Q: A phenylalanine sits among leucines and tyrosines near the end of the target's helical binding site. The target is a cyclic nucleotide-binding domain-containing protein from Myxococcota.

Its sequence is: MARPPTPKLTPEHLADIGLFGGLSRATLETLAASLPTTRIEAGEMVVEEGDLSTQMFVVVAGELEVIKKGESGGDVRVAVLGPGDWFGEMSIIDVQPRSASVRAVAPTLVLSVTAEHVESLLYRRDMKDYALFVMNIARELSRRLRVADGILAQFYAALSTRYGSGPRQR

The starting three-helix minibinder is: SEFRRALEMLETQHTDKQVERYRALFEKAYDRIFEVSDDEDNEEEARELKEILAAMSERVQSRMEQHSRLIREMREELDKQ

Folding the sequences together gives this model.
């Protein structure tokens, strides 16, 4: 039985994704028409650690897990990605090996963005929309760092309580 | 231990190489805006975008530096154990 083709997203779908927030209607229409989407089945890999990173991915629906090979030989989950999240944005700058593998936890729809897409559809086309795209990345990075630092501070506090009672606490 | 594992996970997400590449992304945006500012029709918009991008870039860099400091402090605390 033939699979139905993966439909293109609408400009309205893209507008709800933080990465594309504030972009002009004309740009959203162009992105919706140009950016490919891919369906990934649960358990399938989207990228593998060590492969060259040639595109970023945006989760439209579903759930991905970021994993690395652990010291014990098993996989270690580093992060979970849901709708509106993205990874691999540095492929916009240059080609580098993937630092981790990404696997679908559930059936997932992703949107692909390459450096050429950014160059031709944003950078060359509209300076304002290109700047907004970079600002959306910056805003999300700042949010991720704030969350990560909060988690780290909680672990640091717990560490100091649990192990910091060595020769100095009293 | 669980703390060492958590630290390794967080370090994987925000490496020094990633910081430099984010900086390069911001610089490319600055360069593009600079190219447009030679066009008289875009001078005010370009100036406004430069100001906003600079403020966001500074905030992100400051937060990255704070993150790096927290990682270093936690690693130093673990070394005391």
């Amino acid at each position: 039985m033939a699979r139905p083709p993966t439909p293109k997203l609408t400009p309205e779908h893209l507008a709800d994704i933080g990465l594309f927030g504030g972009l002009s209607r004309a740009t959203l229409e162009t992105l919706a028409a140009s950016l490919p989407t891919t369906r990934i089945e649960a358990g399938e890999m989207v990228v593998e650690e060590g492969d060259l990173s040639t595109q970023m991915f945006v989760v439209v629906a579903g759930e991905l897990e970021v994993i690395k090979k652990g010291e014990s030989g098993g996989d270690v989950r580093v992060a979970v990605l849901g709708p509106g999240d993205w990874f691999g944005e540095m492929s916009i700058i240059d080609v580098q090996p993937r630092s981790a593998s990404v696997r679908a936890v559930a059936p997932t729809l992703v949107l692909s963005v390459t450096a050429e897409h950014v160059e031709s559809l944003l950078y060359r086309r509209d300076m304002k929309d290109y700047a907004l795209f970079v600002m959306n990345i910056a805003r999300e990075l700042s949010r991720r760092l704030r969350v990560a630092d909060g988690i780290l501070a909680q672990f640091y506090a717990a560490l100091s309580t649990r192990y910091g009672s060595g020769p100095r606490q009293r | 231990s669980e703390f060492r594992r958590a630290l390794e996970m967080l370090e994987t997400q925000h490496t020094d190489k990633q910081v430099e590449r984010y900086r390069a992304l911001f610089e490319k945006a600055y360069d593009r805006i600079f190219e447009v500012s030679d066009d008289e029709d875009n001078e005010e918009e370009a100036r406004e975008l430069k100001e906003i991008l600079a403020a966001m870039s500074e905030r992100v860099q400051s937060r990255m530096e704070q993150h790096s400091r927290l990682i270093r402090e936690m690693r130093e605390e673990l070394d005391k154990q």

How should I read the outcomes?

A: The structures are computed, so every effect on binding is a prediction, not a measurement.

Q: What is the verdict on E to Y at binder position 45: tighter, looser or the same?

A: Looser, by prediction. In helix 3, E45 only grazes the target's K128, and the tyrosine candidate cannot be placed reliably. An acid may suit that lysine better than a neutral ring does. E45 stays.

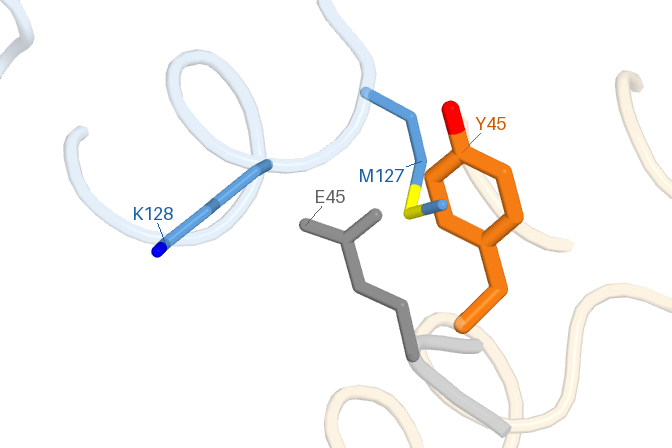
E to Y at position 45, overlaid on the earlier pose, with the old side chain gray, the new one orange and target M127 and K128 blue. In every panel, a dashed line is a polar contact in that particular model; the discussion ignores those that don't recur across predictions.

Q: Does binding rise after R to A at position 21?

A: No, predicted binding stays flat, so the starting design stands. R21, in helix 2, forms a salt bridge with target D94, hydrogen-bonds to M90's backbone and rests against M90 and Q96. Alanine keeps only the M90 packing, while binder Y22 gains target I137. The arginine's polar contacts apparently bring little net benefit.

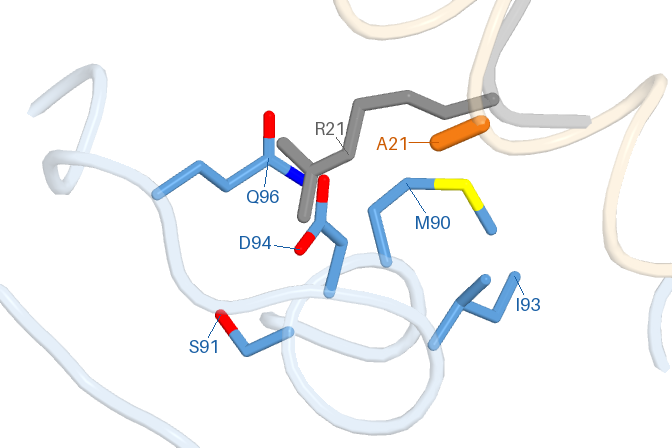
R to A at position 21, with target M90, I93, D94 and Q96.

Q: With R to G at position 21, does the binder hold on any differently?

A: Yes, it is predicted to hold better, and this becomes the best design so far. Glycine merely brushes target M90 and I93. Elsewhere, binder L10 gains target I151, and binder R63 loses target S142. These contacts do not readily explain why glycine outdoes alanine.

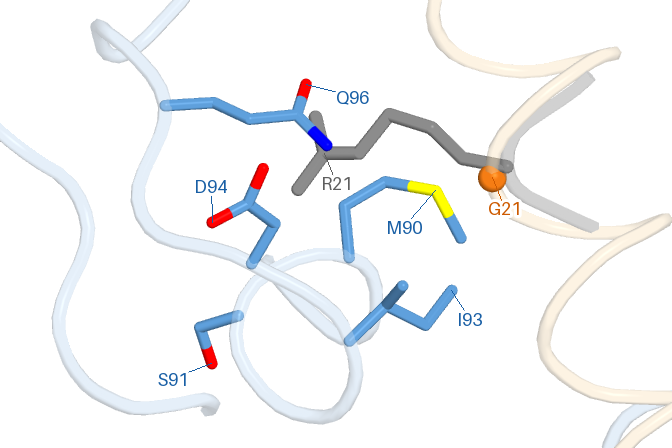
R to G at position 21, with target M90, I93, D94 and Q96.

Q: Is L to Y at position 53 tighter, looser or the same?

A: Looser in the model, so L53 stays. This helix 3 leucine lies against target M135, whereas tyrosine yields no dependable pose. A larger, hydroxyl-bearing ring may fit poorly there.

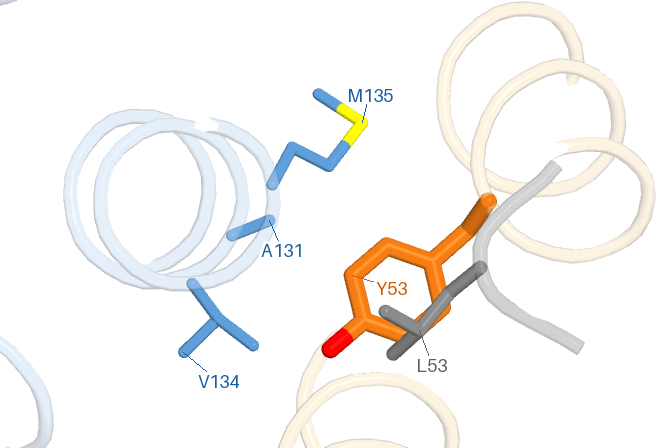
L to Y at position 53, with target A131, V134 and M135.

Q: Does H to M at position 67 raise binding?

A: Yes, computed binding rises, and the mutation is kept. The helix 3 histidine touches target L145, D149 and L152 and hydrogen-bonds to D149. Methionine gives up that bond, keeps the packing and adds A148, though binder M56 loses target R139. A flexible, nonpolar chain probably suits this largely hydrophobic patch.

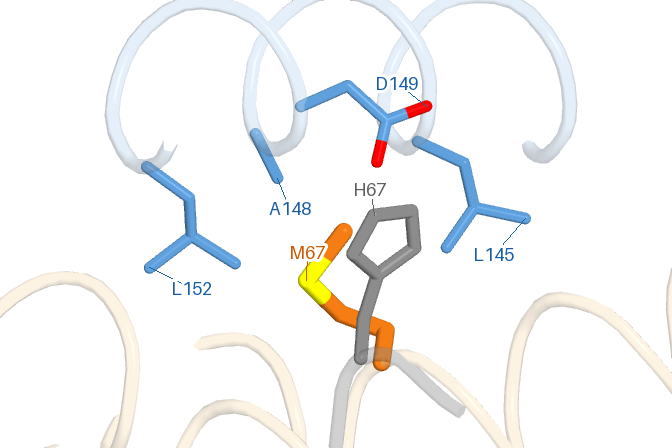
H to M at position 67, with target L145, A148, D149 and L152.

Q: Does the hold change with L to Y at position 7, L to A at 25 and M to F at 56?

A: Yes, the predicted hold is far weaker, and none is kept. Beforehand, binder L7 grazes target F155, L25 nestles among target I93, V134 and I137, and M56 meets target M135 and A138. The candidate has no trustworthy pose. Shrinking L25 could leave a hydrophobic gap, but either new ring might also interfere.

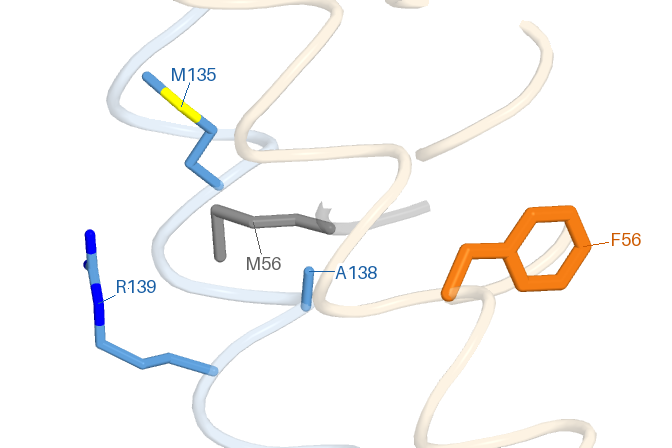
M to F at position 56, overlaid on the earlier pose, with target M135, A138 and R139.

Q: What is the verdict on I to E at position 52, M to L at 56 and E to V at 77?

A: Tighter, as modelled, and all three helix 3 mutations carry forward. E52 has only a glancing contact with target M135, where isoleucine packed. L56 preserves methionine's contacts with target M135 and A138. V77 just reaches target L159, while glutamate had no steady partner. The contacts leave the gain unexplained, and no single mutation can claim it.

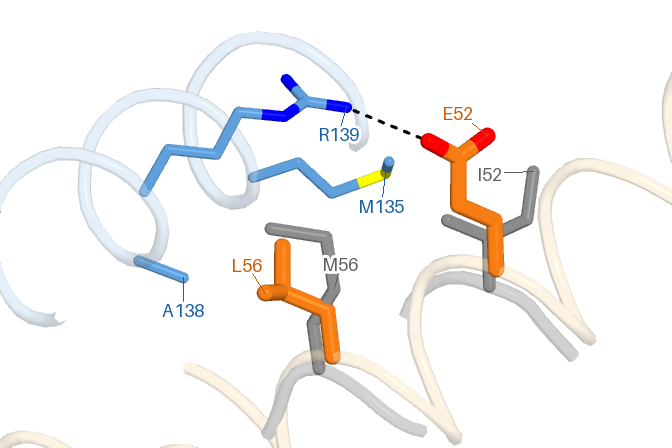
M to L at position 56 and I to E at 52, with target M135, A138 and R139.

Q: Does binding rise after K to R at position 28 and V to Y at 77?

A: No, the prediction is about level, and neither is kept. In helix 2, arginine repeats lysine's salt bridge to target E119 and its contact with Y123, suggesting that either positive side chain serves. Y77 sits more fully on target L159 than valine does, without evident benefit.

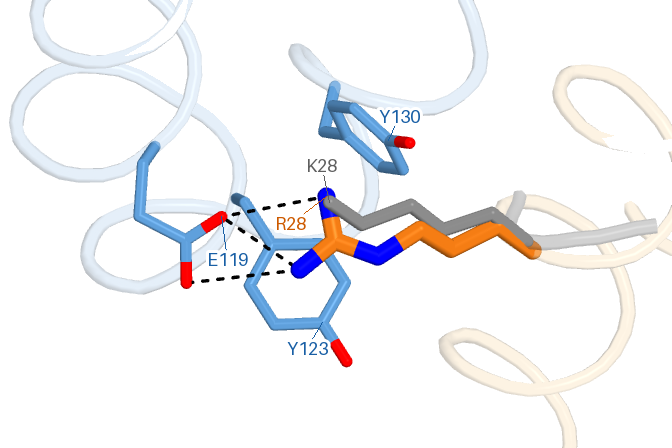
K to R at position 28, with target E119, Y123 and Y130.

Q: If we swap L to Q at position 49, does the binder hold differently?

A: Yes, it is expected to lose some hold, so L49 remains. Both side chains reach from helix 3 to target K128 and A131, and glutamine adds a hydrogen bond to K128's backbone. That bond may not repay the cost of removing water from a polar amide.

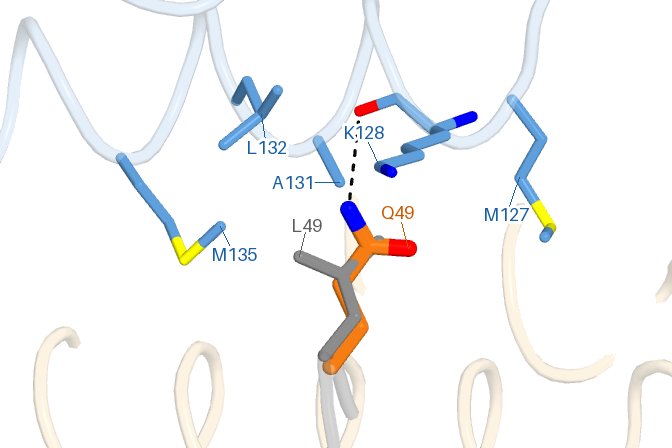
L to Q at position 49, with target M127, K128 and A131.

Q: Tighter, looser or the same for L to I at position 10, R to M at 32 and V to L at 77?

A: Far looser, by prediction, and all are dropped. In helix 1, I10 keeps target A148 but loses I151 and L152. In helix 2, M32 still touches target Y123 and Y130 but loses M127 and the hydrogen bond to Y123's backbone. L77 gains packing with target Y156 and L159. Binder R63 also loses its salt bridge to target D149 and sits near the like-charged R146. Any of these losses could contribute.

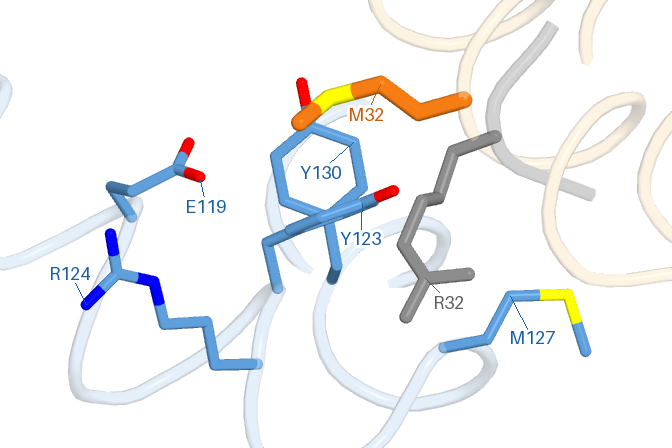
R to M at position 32, with target Y123, M127 and Y130.

Q: Does R to E at position 4 increase binding?

A: No, modelled binding stays flat, and R4 remains. This helix 1 arginine skims target E71, and glutamate puts a like charge nearby. The position may be too peripheral for that repulsion to matter.

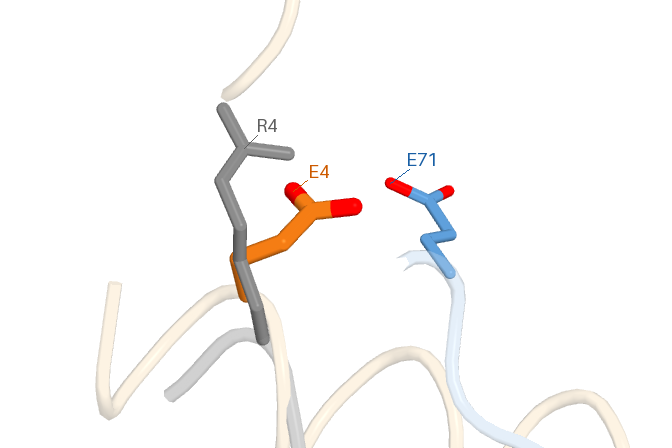
R to E at position 4, with target E71.

Q: Does A to M at position 6 alter the hold?

A: Not really; the prediction matches the best design so far, so A6 stays. Alanine has no persistent contact in that design, while methionine extends from helix 1 to target I151 and F155. Added contact need not improve a design.

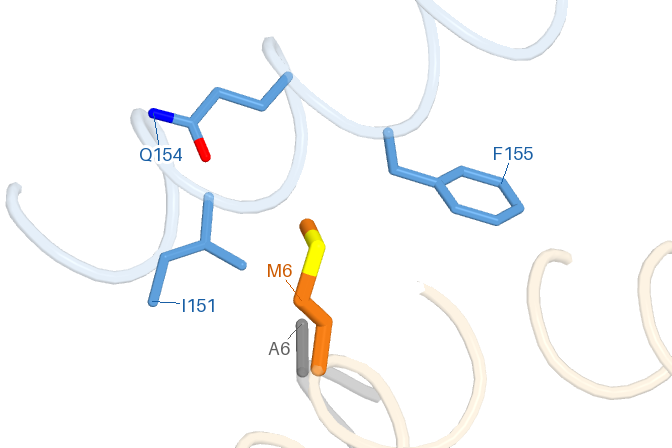
A to M at position 6, with target I151, Q154 and F155.

Q: What is the verdict on R to E at position 4, K to F at 28 and A to M at 29?

A: Much looser in the model, and none carries forward. E4 has no steady partner. F28 loses target Y123 and the E119 salt bridge, only brushing I92. M29 keeps alanine's contacts with target Y130 and V134 and adds I92, F133 and a backbone hydrogen bond to Y130. The binder shifts, and its L25 loses target V134 and I137. Since E4 alone is neutral, the helix 2 pair is the likelier cause.

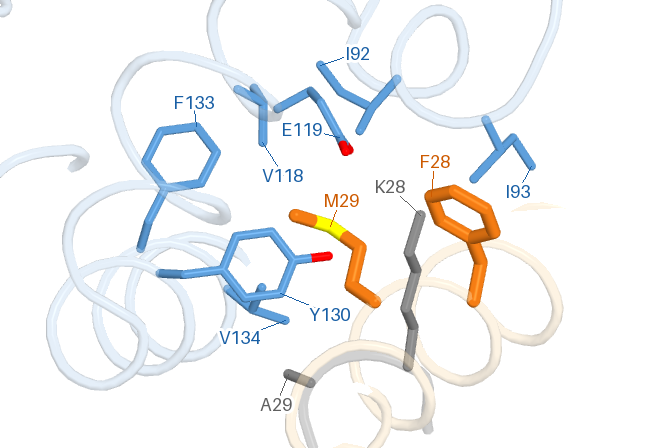
A to M at position 29 and K to F at 28, with target I92, E119, Y130, F133 and V134.

Q: Does binding rise with F to L at position 26, E to Q at 45 and L to V at 70?

A: No, predicted binding falls sharply, and the candidate is set aside. In helix 2, L26 scarcely reaches target V134 and A138, which phenylalanine covers. Q45 touches target K128 but lacks the salt bridge E45 makes in the best design so far. V70 keeps target L152 and adds A148, while binder L10 loses A148 and binder M67 loses target D149. Lost packing and lost charge pairing may both matter.

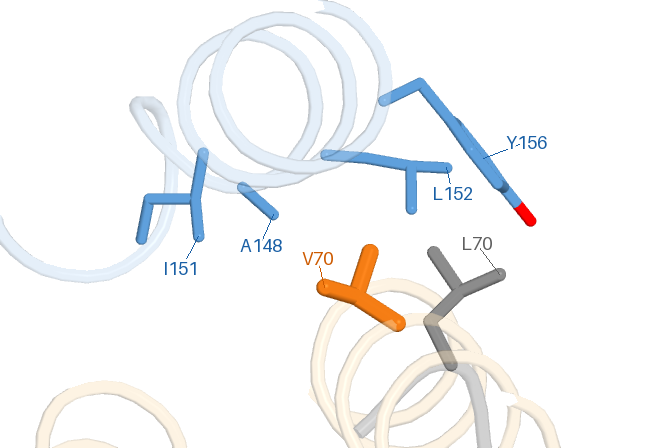
L to V at position 70, with target A148, I151, L152 and Y156.

Q: Is the hold any different with L to I at position 10, K to A at 17 and E to V at 52?

A: Yes, it is computed to be far weaker, so none is retained. I10 loses target I151, position 17 grazes target Q96 either way, and V52 restores packing against target M135. Binder R63 loses its bridge to target D149, and binder M74 loses target F155. Both candidates containing I10 fare badly, which casts suspicion on its branching near the backbone without isolating it.

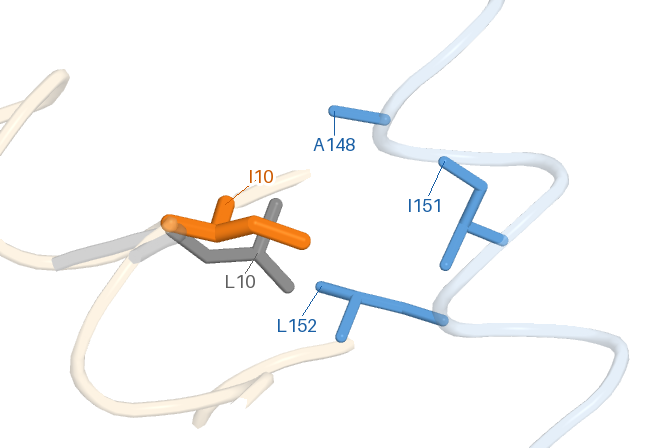
L to I at position 10, with target A148, I151 and L152.

Q: Tighter, looser or the same for F to A at position 3 and L to Y at 78?

A: Tighter, by prediction, and both are kept. In helix 1, F3 touches target F155, A158 and R162, whereas alanine meets F155 and L159. In helix 3, Y78 reaches target F155, where leucine had no lasting contact. Binder M67 loses target L152. Removing one ring may make room for the other, but their effects are not separated.

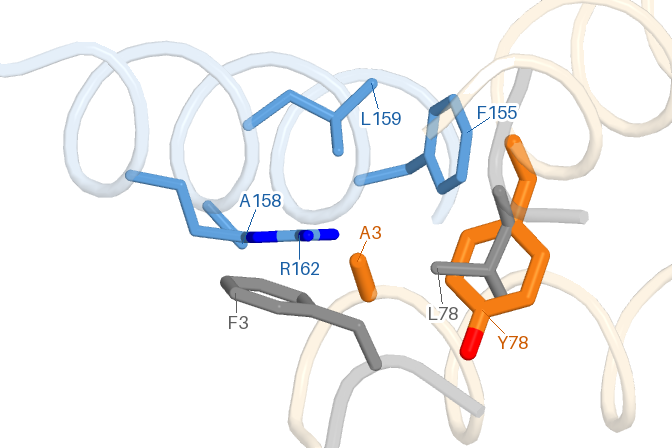
F to A at position 3 and L to Y at 78, with target F155, A158, L159 and R162.

Q: Which design is best overall?

A: That candidate, with A3, G21, E52, L56, M67, V77 and Y78. It is predicted to bind far better than the start, with a confidently modelled interface.

Its sequence is: SEARRALEMLETQHTDKQVEGYRALFEKAYDRIFEVSDDEDNEEEARELKEELAALSERVQSRMEQMSRLIREMREVYDKQ

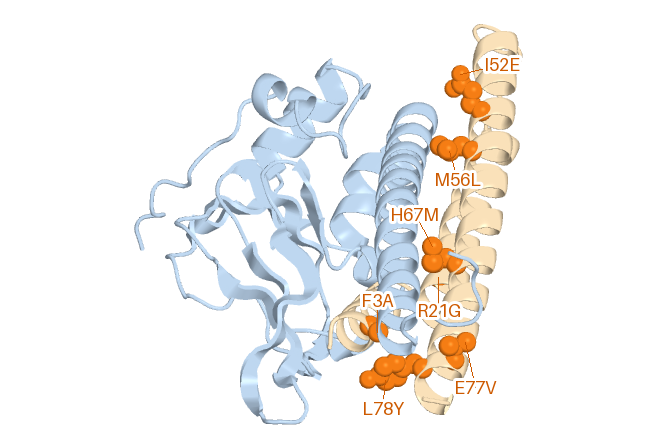
The final complex, with the target pale blue, the binder pale orange and side chains that differ from the start as orange spheres.

Q: What does this target want from a binder?

A: The predictions favor fitted hydrophobic side chains along the target's helical surface: binder L25 and F26 around target V134, leucines at 49, 53 and 56 along target A131 to A138, and L10 and M67 around target A148. They also favor glycine at 21, and A3 paired with Y78 beside target F155.

The best model retains salt bridges from binder K28, E45 and R63 to target E119, K128 and D149, respectively, plus binder R32's hydrogen bond to target Y123's backbone.

The predictions argue against tyrosine at 45 or 53 and glutamine at 49. Less certainly, because the mutations come in groups, they discourage isoleucine at 10, smaller side chains at 25 or 26, bulk at 29, and removing the positive charge at 28 or 32.